# Reading a minibinder's interface with a flavodoxin domain

A loop methionine, set right beside an arginine, is the landmark of this site on a flavodoxin domain-containing protein from Eubacterium. The binder has 78 residues and three helices, the second of which makes most of the starting contacts. All structures and outcomes here come from computational prediction and assessment of the interface, not from measurement.

Target sequence: MRILAIYSSKNGTSQFCVEKIKEQLGDALVLCDLNQDPVDLSGYDGYLIGGSIRMGQYPRKLKKLLKKQRDQIRTKPLVFFVNCGFPENMRDYIKGNIPVELAEHASECYCFGGRLDLAILTGTDRMVATAVTRQSNGSGRPAVALKMDQIEACAQKLKAWVEGEGE

Starting binder: MSLEELIEEVKKLVKKVDDKADEKHEEEFDRILGAVDALYYFYQSYDLEDNPAVAKGLYKLLKYFYKRLQKIEREIEQ

Modelled complex:
Amino acid sequence: MRILAIYSSKNGTSQFCVEKIKEQLGDALVLCDLNQDPVDLSGYDGYLIGGSIRMGQYPRKLKKLLKKQRDQIRTKPLVFFVNCGFPENMRDYIKGNIPVELAEHASECYCFGGRLDLAILTGTDRMVATAVTRQSNGSGRPAVALKMDQIEACAQKLKAWVEGEGE
Amino acid sequence: MSLEELIEEVKKLVKKVDDKADEKHEEEFDRILGAVDALYYFYQSYDLEDNPAVAKGLYKLLKYFYKRLQKIEREIEQ
Repeated sequence: MRILAIYSSKNGTSQFCVEKIKEQLGDALVLCDLNQDPVDLSGYDGYLIGGSIRMGQYPRKLKKLLKKQRDQIRTKPLVFFVNCGFPENMRDYIKGNIPVELAEHASECYCFGGRLDLAILTGTDRMVATAVTRQSNGSGRPAVALKMDQIEACAQKLKAWVEGEGE
Repeated sequence: MSLEELIEEVKKLVKKVDDKADEKHEEEFDRILGAVDALYYFYQSYDLEDNPAVAKGLYKLLKYFYKRLQKIEREIEQ
């Protein structure tokens, strides 16, 4: 069984997450970064699809893929993931970004958490820049934690597909 | 206009521009989206009632990016 991971990574977060999953699945998981390559859905037995939410939106290329290719995507086992800072908003993110027939078809939608770059907030306002610096570890990278338990759960879900466990 | 109202206006404009953005504006829109998303995350994470100076700074930055989004919207609609 071969699974295609389709993702759009703006700051490397989604890339990191799918690479961690690939460490467990090896050649059974093929990675497709929508920002680098055209997607080819043919020849796969399942899909892992996801990306980062910014202002409530998946990346534009990902939303376009889901709308244009929904009939093909829904023919196979499907898992979604979301990188976001507020897991409590997952229902709204799903409703706003994923066609209903794909959301109902998918086995799961995982929230992997995320990383935000707050360096842009160190602009002209001294009080905001000071507050942002306190939340950073000195590297300019905000410490929005990845939810490694969710990344692991996703990996185990996909391994079950590949290995046919749950017979 | 309150900070909450400005946030809602920014959300609406982001969606409108995202739906219509062309290749010429995509890089600038993406940078602005990253910035307003970080401002929105900070807005949701920080106790602004106890930090009014931070709230004012946040409003100023968010209004700046809102105006940049409005410029993109006008250019797309030409």

Each mutant is built on, and compared with, the best design so far. Target residues are always labelled as such; all others belong to the binder.

## Helix 2 and the neighboring loops

Would the K20I/A38I mutant be preferred over the starting design for engaging the target?

Result: Yes, it is predicted to bind better, and both mutations are kept. In helix 2, A38 touches target L121, whereas I38 also reaches target D125 and A129, and the binder shifts position. Residue 20 only grazes target R60 either way. The larger side chain at 38 plausibly fills spare room, though it is not tested alone.

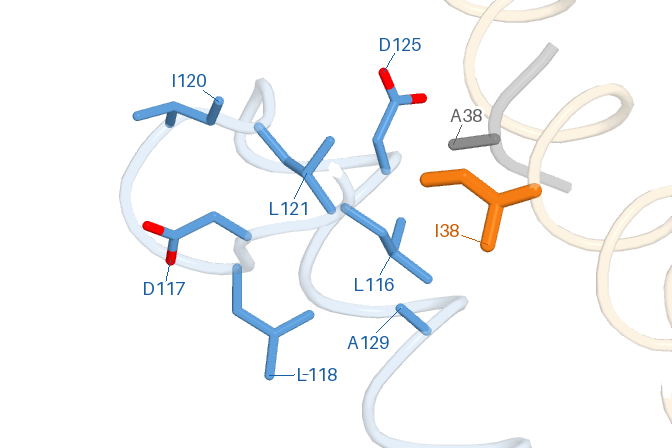
A38I near target L121, D125 and A129, with the old side chain gray, the new one orange and target residues blue. In every panel, a dashed line is a polar contact in that particular model; only those that persist from model to model count as bonds in the text.

Is A21Q/S45N bad news for binding?

Result: Yes, predicted binding suffers, and the mutant is dropped. Loop residue 21 trades its backbone hydrogen bond to target R60 for packing. At the end of helix 2, residue 45 gives up packing against target P142 for a backbone hydrogen bond to target R141. Either exchange could be responsible.

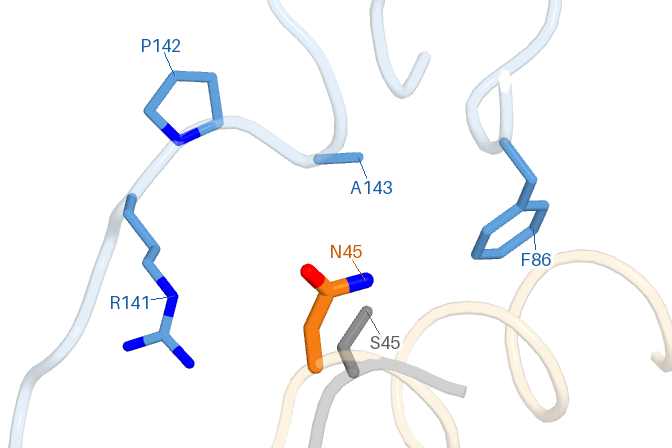
S45N beside target F86, R141, P142 and A143.

Does K11I/Y46S improve affinity for the target?

Result: No, modelled affinity drops, so neither mutation stays. Residue 11 in helix 1 hardly reaches target M55 before or after. Loop residue Y46 rests against target S136 and G140, while serine only brushes the former, so losing the ring is a likely cost.

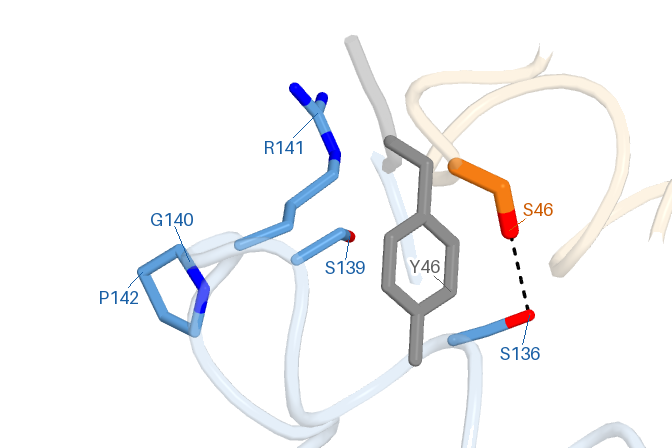
Y46S with target S136, S139 and G140.

Would A21E/L39W be preferred over the best design so far?

Result: No, the existing design is expected to bind better and stays. W39 extends this helix 2 position's contact from target V128 to target L121, D125 and A129. However, the binder shifts, A35 loses its backbone hydrogen bond to target D125, and E21 lies against target R60 and K64 without the backbone bond A21 makes. More contact need not mean a better fit.

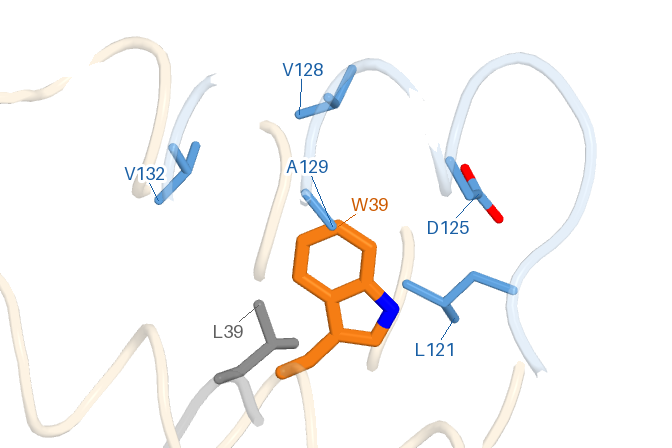
L39W among target L121, D125, V128 and A129.

Frankly, does D30Q/D37E hurt binding?

Result: Yes, computed binding suffers badly, and the mutant is discarded. In helix 2, D30 forms salt bridges with target K10 and R54, while D37 touches target R54 and hydrogen-bonds to the backbone of target M55. The mutant cannot be placed reliably, so its contacts are unknown. Removing one charge and lengthening the other side chain may upset a closely fitted polar patch.

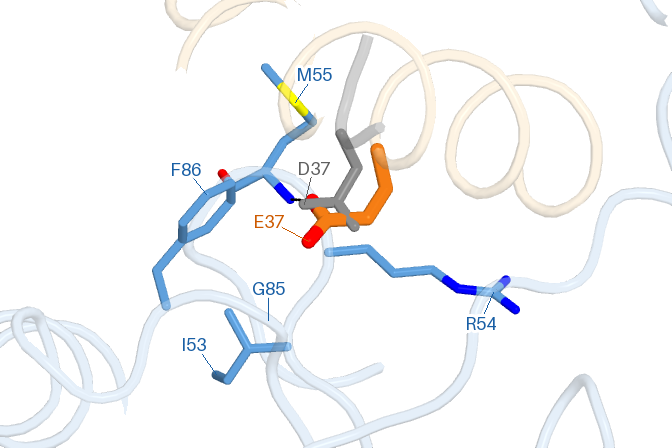
D37E near target I53, R54 and M55.

## The far end of helix 2

Can you tell whether A21V/F42L improves affinity?

Result: Predicted affinity is about steady, and the mutations are not adopted. V21 keeps the backbone bond to target R60. Like F42, L42 sits against target A129 and V132, and it adds target L118 and T133. Both replacements appear to preserve their positions' roles.

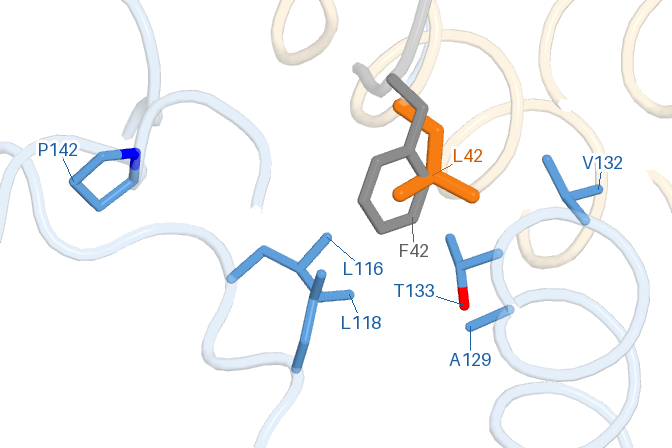
F42L among target L118, A129, V132 and T133.

Would Q44R engage the target better than the best design so far?

Result: Yes, it is predicted to bind better and is carried forward. R44 retains glutamine's packing against target F86 and adds a salt bridge to target E88; Y40 also gains contact with target F86. This lone mutation earns the credit, probably because a long, positive side chain suits an aromatic ring with an acid nearby.

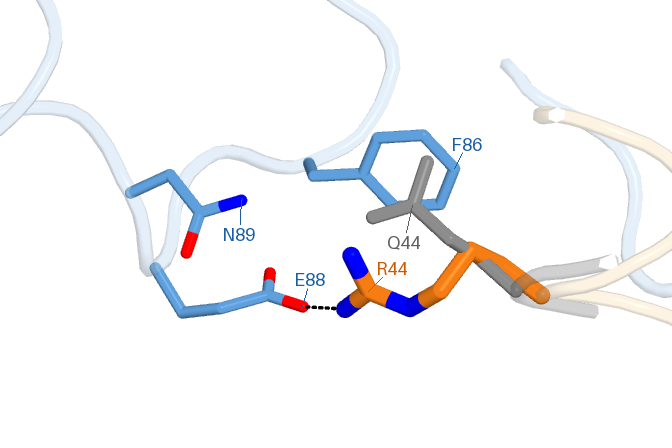
Q44R beside target F86, E88 and N89.

Is S45N/N51D bad news for binding?

Result: Yes, modelled binding weakens, so the pair is left behind. Loop residue 51 keeps its bond to the backbone of target N137 and adds hydrogen bonds to target S136 and S139. N45 again exchanges packing with target P142 for a backbone bond to target R141. Both mutants carrying S45N fare worse, which casts suspicion on it without isolating it.

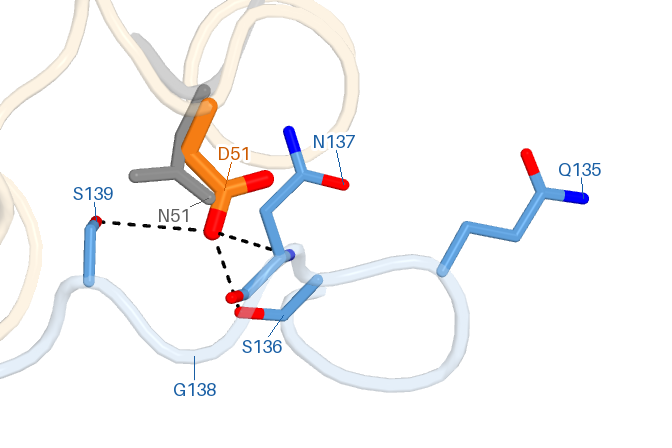
N51D with target S136, N137 and S139.

Does F42L/R44Q raise the binder's affinity?

Result: No, expected affinity falls, and F42 and R44 remain. Q44 loses the salt bridge to target E88. L42 holds on to target V132 and T133 but loses target L116, A129 and R141. Reversing a helpful mutation probably contributes, while leucine, tolerated earlier, has an uncertain share.

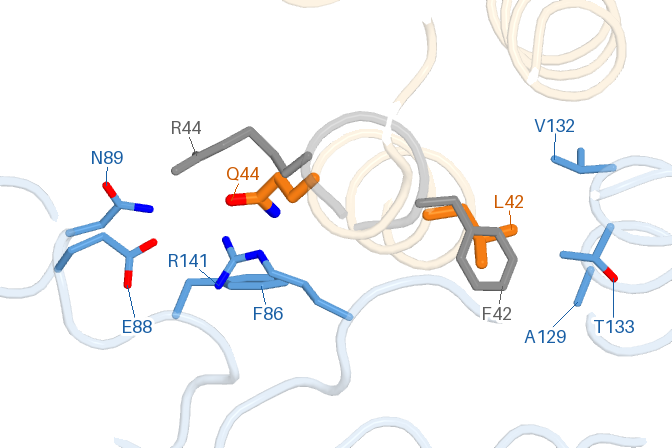
F42L/R44Q with target F86, E88, V132 and T133.

## Around target M55 and T124

Would K11L/R31E be preferred over the best design so far?

Result: Yes, computed binding improves, and both mutations are kept. L11 settles against target M55, which lysine scarcely reaches. In helix 2, R31 only skims target T124 and D125, whereas E31 touches and hydrogen-bonds to target T124. Hydrophobic packing, the new bond or both could explain the gain.

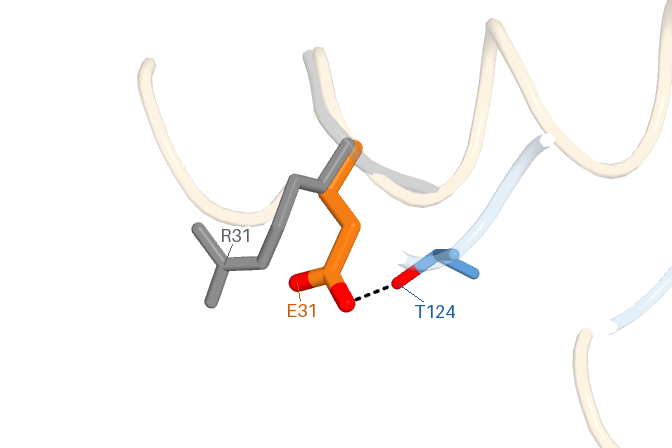
R31E beside target T124.

Frankly, does L11I/R44K hurt binding?

Result: No, the prediction is about neutral, and L11 and R44 stay. I11 largely loses contact with target M55, and K44 lies against target F86 without bridging to target E88. The contacts do not explain the tie. Perhaps a positive charge at 44 suffices without a direct salt bridge.

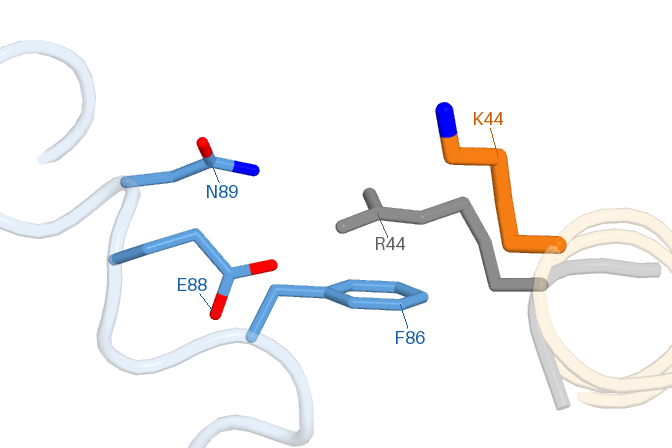
R44K near target F86, E88 and N89.

Can you tell whether G34N/Y40I improves affinity?

Result: Predicted affinity drops sharply, and the mutant is rejected. In helix 2, G34 lies just within reach of target R54 and D125, and Y40 spans target M55 and F86. No dependable arrangement emerges for the mutant. Asparagine might crowd a tight spot, or isoleucine might fail to cover what the ring covers.

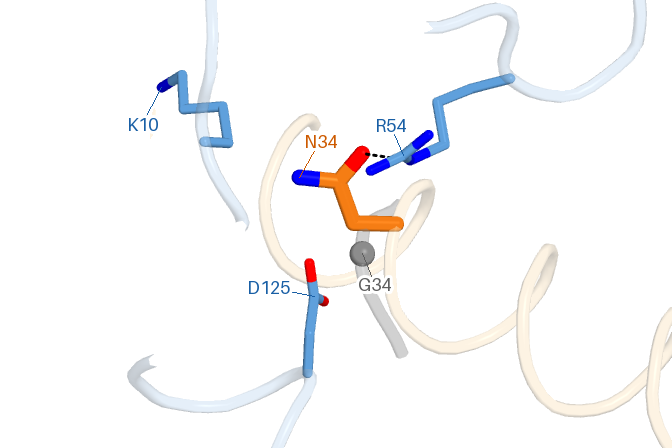
G34N among target K10, R54 and D125.

## The basic patches around target R54 and R60

Would D18Q engage the target better than the best design so far?

Result: No, neither is predicted to bind better, so D18 stays. In helix 1, D18 forms salt bridges with target R60 and K63. Q18 gives these up, still touches target R60, and hydrogen-bonds to the backbone of target Y58. A negative charge here seems dispensable.

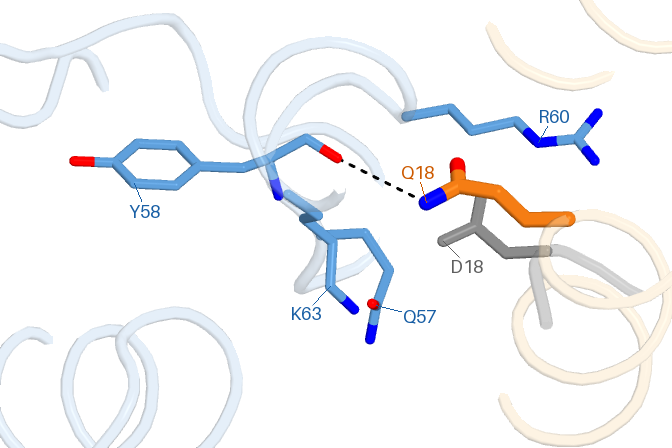
D18Q with target Y58, R60 and K63.

Is D30P/F42M bad news for binding?

Result: Yes, modelled binding suffers greatly, and neither mutation is kept. P30 loses the salt bridges to target K10 and R54, and proline also tends to distort helices. M42 retains target A129 and V132 but loses target L116, T133 and P142. Both mutants replacing D30 fare far worse, though each carries a second mutation.

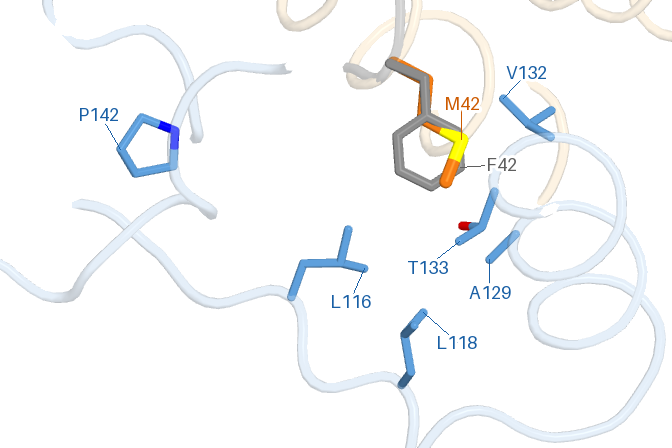
F42M among target L116, A129, V132, T133 and P142.

Does D18N/G34S improve affinity for the target?

Result: Yes, predicted affinity improves, and both mutations are adopted. N18 behaves like Q18, trading salt bridges for a bond to the backbone of target Y58, while D19 now pairs with target K63. S34 adds a hydrogen bond to target D125 that glycine lacks. Since D18Q is neutral, serine is the likelier contributor, perhaps fitting where asparagine is too large, but it is not tested alone.

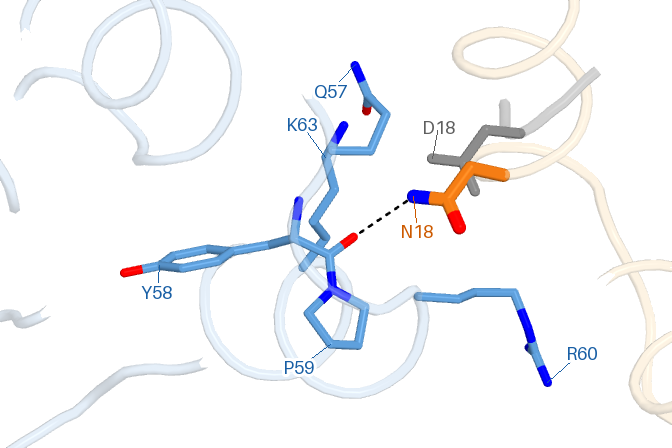
D18N beside target Q57, Y58, R60 and K63.

## The whole interface

The overall best design carries K11L/D18N/K20I/R31E/G34S/A38I/Q44R. It is predicted to bind far better than the starting design, and its interface is modelled with confidence.

Final binder: MSLEELIEEVLKLVKKVNDIADEKHEEEFDEILSAVDILYYFYRSYDLEDNPAVAKGLYKLLKYFYKRLQKIEREIEQ

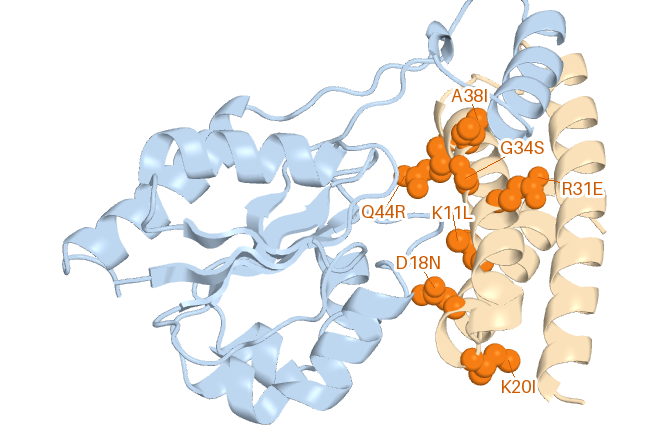
The final complex, with the target pale blue, the binder pale orange and side chains that differ from the start as orange spheres.

The predictions favor an interface carried by helix 2. Its polar anchors are aspartate at 30, facing target K10 and R54, and aspartate at 37, bonded to the backbone of target M55. Its packing comes from isoleucine at 38 near target L121, aromatic rings at 40 and 41 around target F86, and a large hydrophobic side chain at 42 against target V132.

Around that core, the clearest preference is for a long, positive side chain at 44 near target E88. Paired mutations also support leucine at 11 against target M55, glutamate at 31 for target T124, and a small hydrogen-bond donor at 34 for target D125. Position 18 accepts a neutral amide.

The predictions argue against replacing D30, lengthening D37, removing the rings at 40 or 46, and introducing tryptophan at 39, asparagine at 34 or 45, or a long polar side chain at 21. Each of these warnings rests on double mutants, so the blame for any one mutation remains an inference.